# A nanobody interface with a YlxR domain

The target is a YlxR domain-containing protein from Actinomycetes: MARRALPERTCVGCRKRAPASELLRIVAFGDGAGHFSLRPDAARRLPGRGANMHPDPACFAQAVRRRAFGRALRIAGIIDHGVLAEHVDAPTPTTGQPDRSRVASKVGRPT

The starting binder is a nanobody (VHH): EVQLVESGGGLVQPGGSLRLSCAASGFSIEYFSMAWFRQAPGKEREGVSGINDGGEYTYYADSVKGRFTISSDNAKNTVYLQMNSLRPEDTAVYYCARLVFFKASGVTDKDAPYWGKGTLVTVSS

The site spans the target's strands around H35–S37 and I78–D80, its helices around F60–R65 and H81–E86, and the A90–P93 loop. Numbering is sequential along each chain, without an antibody scheme. No binder here has been made or tested, and all structures and binding effects are predictions. Each step applies replacements to the parent, the best binder so far.

## The CDR2 contact and the CDR1 rim

Step 1 is D53K/A104R. Binder D53 packs and hydrogen-bonds with target H81, near the like charge of target D80, while binder A104 grazes target H35. Were the binder to take on both replacements, the predicted result would be a large loss of binding. No reliable pose emerges, and either long, positive side chain could be responsible.

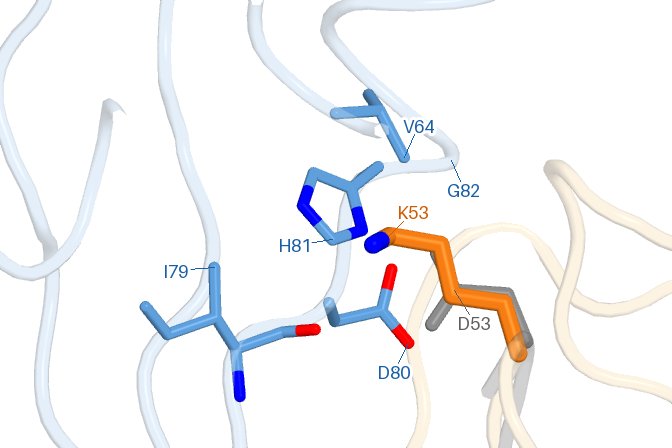
D53K laid onto the parent's pose near target D80 and H81, with the old side chain gray, the new one orange and target residues blue. These views use one predicted model apiece and draw its polar contacts as dashes; the text counts only contacts that most of the models share.

Step 2 changes the same aspartate alone, as D53L. The computed binding call is much weaker than for the parent. The placement is uncertain, plausibly because leucine's side chain cannot hydrogen-bond to target H81.

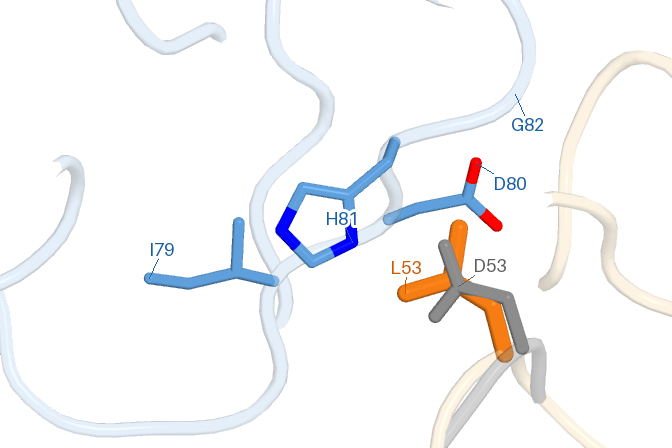
D53L laid onto the parent's pose near target D80 and H81.

Step 3 is G26A/S28T/Y57F. Binder G26 brushes target T92, S28 rests on target P93, and Y57 lies against target I78. The variant is predicted to bind far less strongly. It has no dependable pose, and the contacts do not explain why such modest changes cost so much.

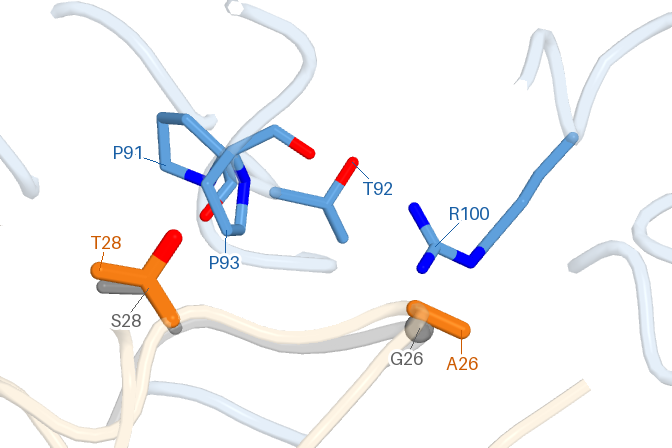
G26A/S28T laid onto the parent's pose near target P91, T92 and P93.

Step 4 pairs the rim replacement with another, as S28T/F32Y. Binder F32 lies across target G82, A85 and E86. Predicted binding goes down sharply. The complex is poorly defined; the added hydroxyl may crowd the helix, but S28T is equally suspect.

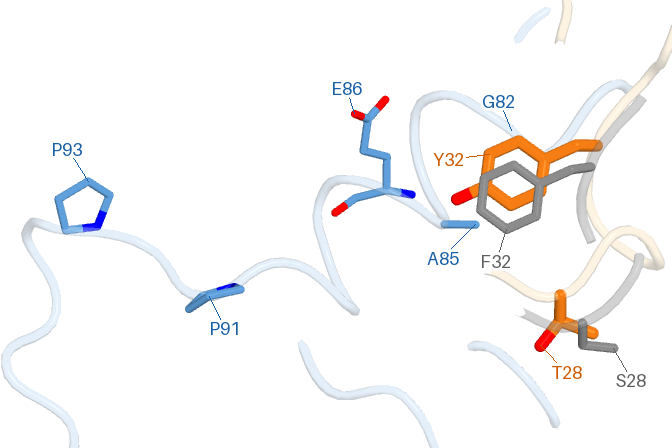
S28T/F32Y near target G82, A85, E86 and P93.

## The surface around target D80

Step 5 is S33K/F101R/A104M. Binder S33 hydrogen-bonds to target D80, F101 covers target S37 and D80, and A104 skims target H35. Modelled binding strength seems far lower than the parent's. No convincing pose remains, perhaps because the long side chains do not fit, even with an acidic partner nearby.

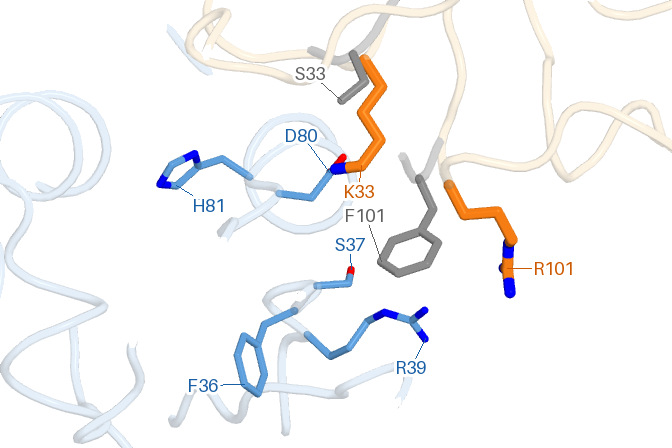
S33K/F101R laid onto the parent's pose near target S37, R39 and D80.

Step 6, R98F/F101R, replaces the same ring together with the binder arginine that forms a salt bridge to target E86. With these replacements, the expected result is a severe loss of binding. The pose is unresolved. Phenylalanine cannot keep the salt bridge, although F101R may also contribute.

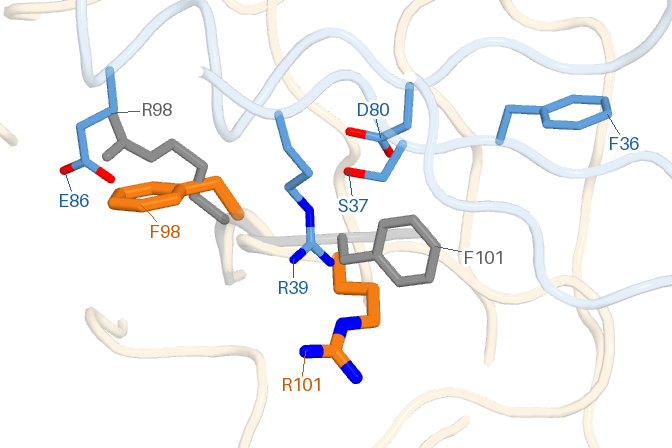
R98F/F101R laid onto the parent's pose near target S37, D80 and E86.

Step 7, S28R/D53P, alters the binder's contacts with target P93 and H81. The predicted call is greatly weakened binding. No trustworthy placement is found. Proline lacks the carboxylate and restricts the backbone, but its effect cannot be separated from that of S28R.

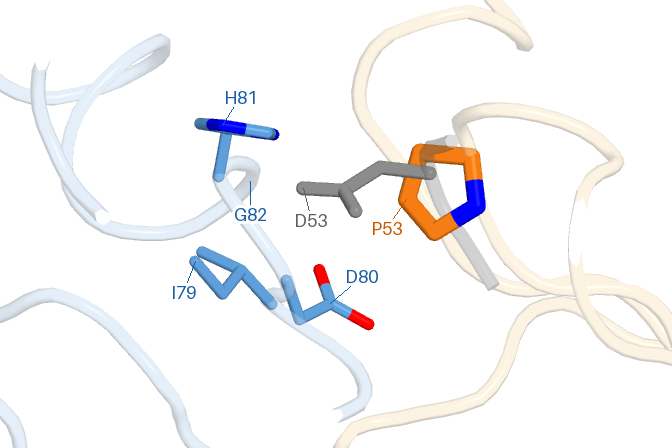
D53P near target D80, H81 and G82.

Step 8, S28Y/F101T, replaces the serine on target P93 and the ring over target S37 and D80. The variant is computed to bind about as strongly as the parent, which is retained. Binder Y28 spreads across target P91, T92 and P93, while T101 only brushes target D80 and V83. The pose shifts and binder S33 loses its hydrogen bond to target D80, so gains and losses may cancel.

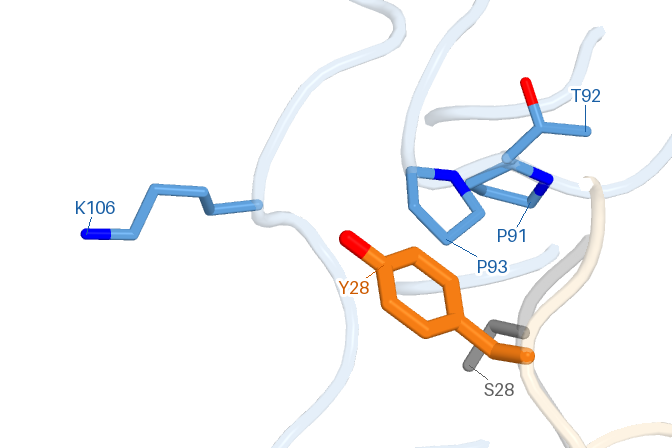
S28Y near target P91, T92 and P93.

Step 9, N52W/F101K, replaces that ring again, along with an asparagine that grazes target I78. Predicted binding goes down. The pose is uncertain; tryptophan may be too bulky, or lysine may be unwelcome near target R39.

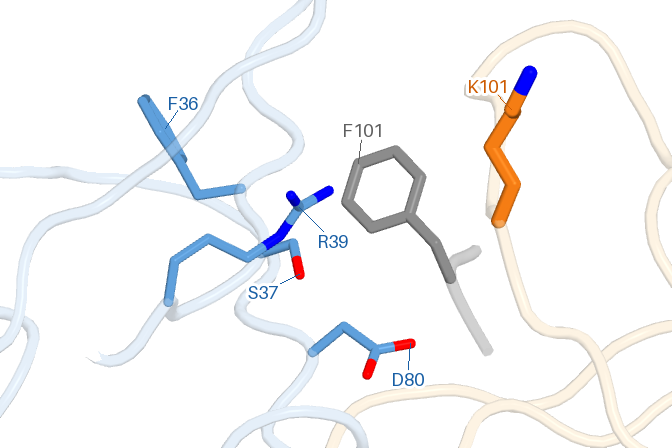
F101K near target S37, R39 and D80.

Step 10, F101L/P113G, changes the same ring and a binder proline with no lasting target contact. Modelled binding strength seems about level, and the parent stays. Binder L101 meets target S37 and D80 only lightly, and G113 makes no steady contact. Elsewhere, binder E56 gains a salt bridge to target R67 and F102 packs against target I78, possibly compensating for the ring.

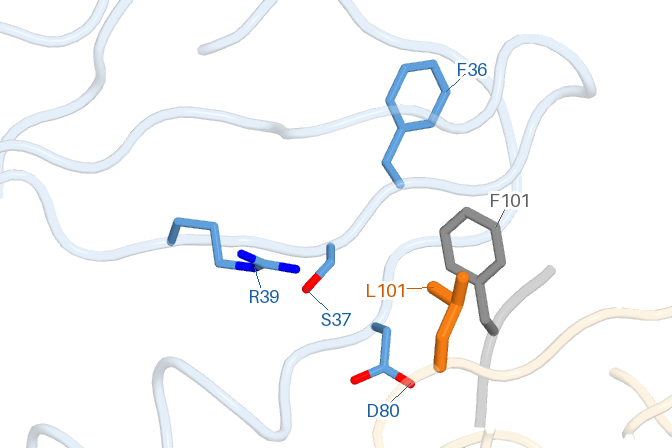
F101L near target F36, S37 and D80.

## The helical face

Step 11 is Y31D/D53L. Binder Y31 packs against target F60, V64 and A90 and shares a backbone hydrogen bond with target G82, while D53 holds target H81. Together, the replacements would bring a large predicted loss of binding. No reliable pose results. Aspartate seems ill suited to a nonpolar patch, but D53L alone already gives a large drop.

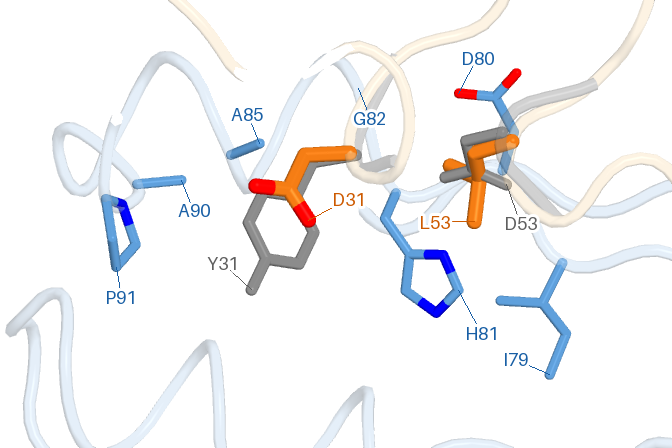
Y31D/D53L laid onto the parent's pose near target H81, G82 and A90.

Step 12, D53N, turns the carboxylate beside target H81 into an amide. The computed call is much weaker binding, without a dependable pose. Asparagine keeps the size and can still hydrogen-bond, so the negative charge itself appears to matter, despite nearby target D80.

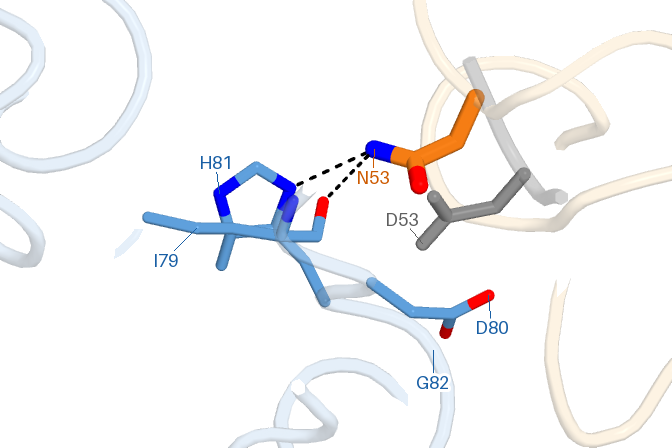
D53N near target D80, H81 and G82.

Step 13, Y31R, replaces only the tyrosine against target F60, V64 and A90. This variant is predicted to bind far less strongly than the parent. Its placement is unclear, probably because a flexible, charged chain substitutes poorly for a ring on this hydrophobic surface.

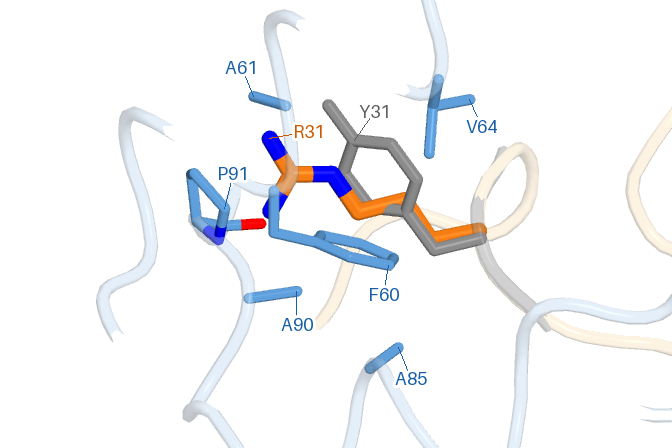
Y31R laid onto the parent's pose near target F60, V64 and A90.

Step 14, Y31F/P113N, removes that tyrosine's hydroxyl and replaces the proline that has no steady contact. Predicted binding goes up, and the variant becomes the parent. Binder F31 packs against target F60, A61, V64, A90 and P91, though the backbone bond to target G82 is gone, and N113 brushes target E86. Binder E30 and E56 form salt bridges with target R65 and R67, respectively. A fully nonpolar ring may sit better here, but neither replacement is tested alone.

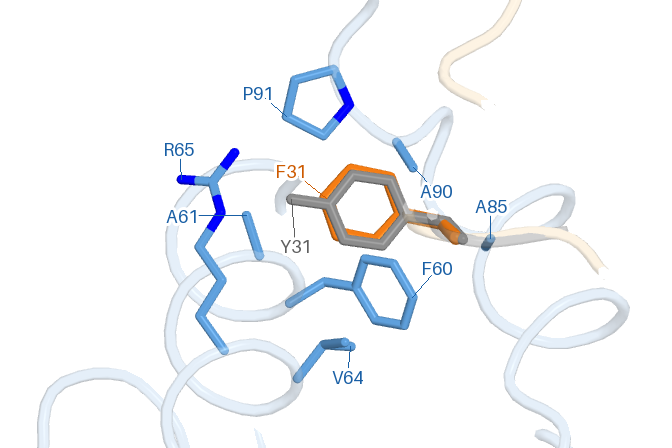
Y31F near target F60, A61, V64, A90 and P91.

## CDR3 and the target strands

Step 15 is A104L, at an alanine that now grazes target H35 and I78. Modelled binding strength seems higher than the parent's, and the replacement is carried forward. Binder L104 packs against target I78 and makes a backbone hydrogen bond with target H35. The added hydrophobic contact may steady the loop against the strand.

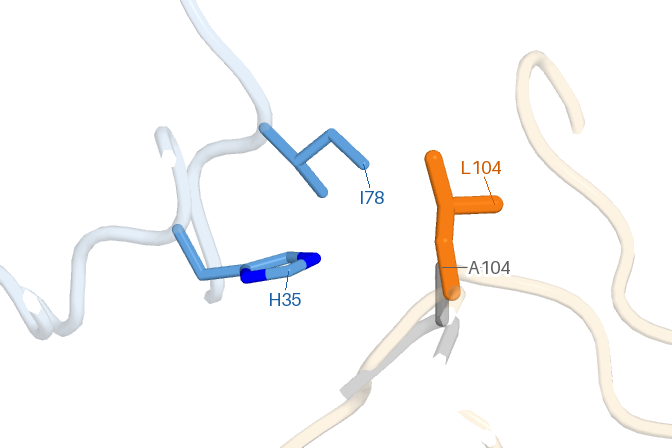
A104L near target H35 and I78.

Step 16 is V100A/F102Y. Binder V100 lightly touches target D80, while F102 packs against target I78 and makes a backbone hydrogen bond with target D80. Were both replaced, the predicted result would be a loss of binding. Binder A100 and Y102 keep their contacts with target D80, but the pose shifts and Y102 leaves target I78. Binder F101 loses its packing on target H35 and S37, and L104 its bond to target H35, suggesting that the loop is displaced.

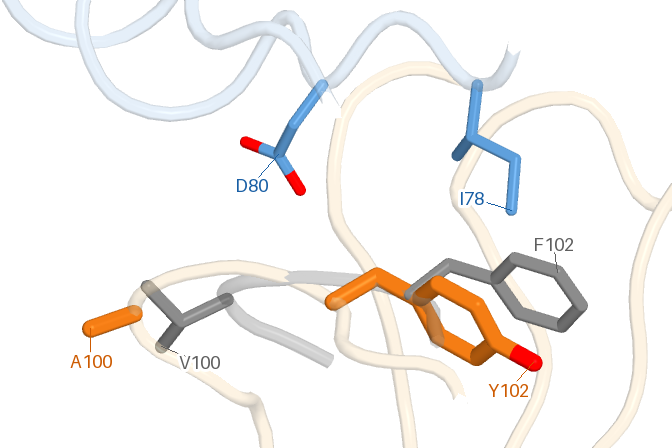
V100A/F102Y near target I78 and D80.

Step 17 is F102L/L104A/Y114H. Binder F102 and L104 both lie against target I78, with backbone bonds to target D80 and H35 respectively, and Y114 skims target E86. The variant is computed to bind far more strongly and becomes the parent.

Binder L102 now makes backbone hydrogen bonds with target H35 and D80. Binder A104 makes them with target D31 and H35 and packs against the histidine, while H114 still only brushes target E86. Binder N52 gains packing on target I78, Y57 on target H35, and F101 on target F36, although D53 loses its bond to the backbone of target H81. Smaller side chains may let CDR3 settle closer to the strands, but no single replacement can be credited.

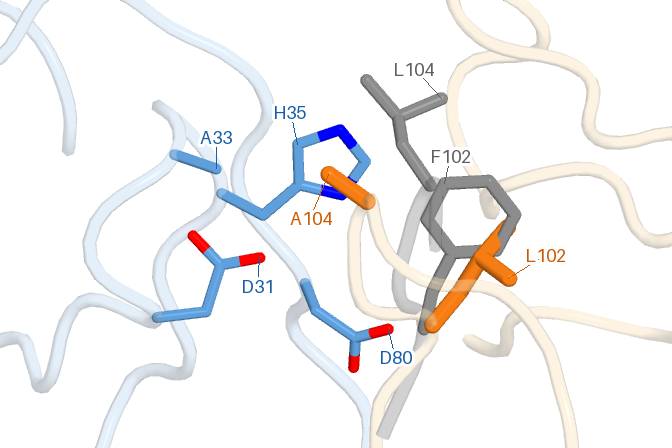
F102L/L104A near target D31, H35 and D80, with the old binder laid onto the new pose.

## The interface as a whole

The best design carries Y31F/F102L/P113N/Y114H, with position 104 back at alanine. It is predicted to bind far better than the starting nanobody, through a confidently modelled interface: EVQLVESGGGLVQPGGSLRLSCAASGFSIEFFSMAWFRQAPGKEREGVSGINDGGEYTYYADSVKGRFTISSDNAKNTVYLQMNSLRPEDTAVYYCARLVFLKASGVTDKDANHWGKGTLVTVSS

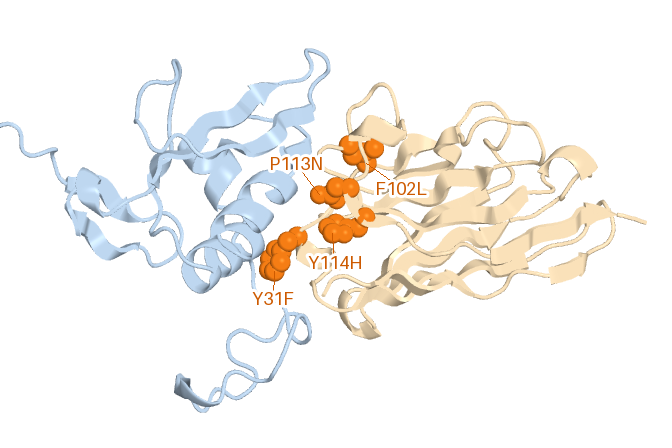
The final complex, with the target pale blue, the binder pale orange and side chains that differ from the start as orange spheres.

The predictions favor a nonpolar aromatic ring at binder position 31, against target F60 and V64, and an aspartate at position 53, beside target H81. They also favor a CDR3 whose backbone bonds to target D31, H35 and D80, achieved here with leucine at 102 and alanine at 104. The best side chain at 104 appears to depend on its neighbours, since leucine helps in the presence of F102.

The supporting contacts in the model are binder E30 with target R65, F32 with the G82–E86 helix, S33 with target D80, N52 and Y57 with target I78, and R98 and N113 with target E86. Binder F101 covers target H35–S37, though variants with leucine or threonine there roughly match their parent.

The clearest replacements to avoid are arginine at binder position 31 and leucine or even asparagine at 53. Positive side chains at 101, threonine at 28, and tyrosine at 32 or 102 also occur only in variants predicted to bind more weakly, but always alongside other replacements.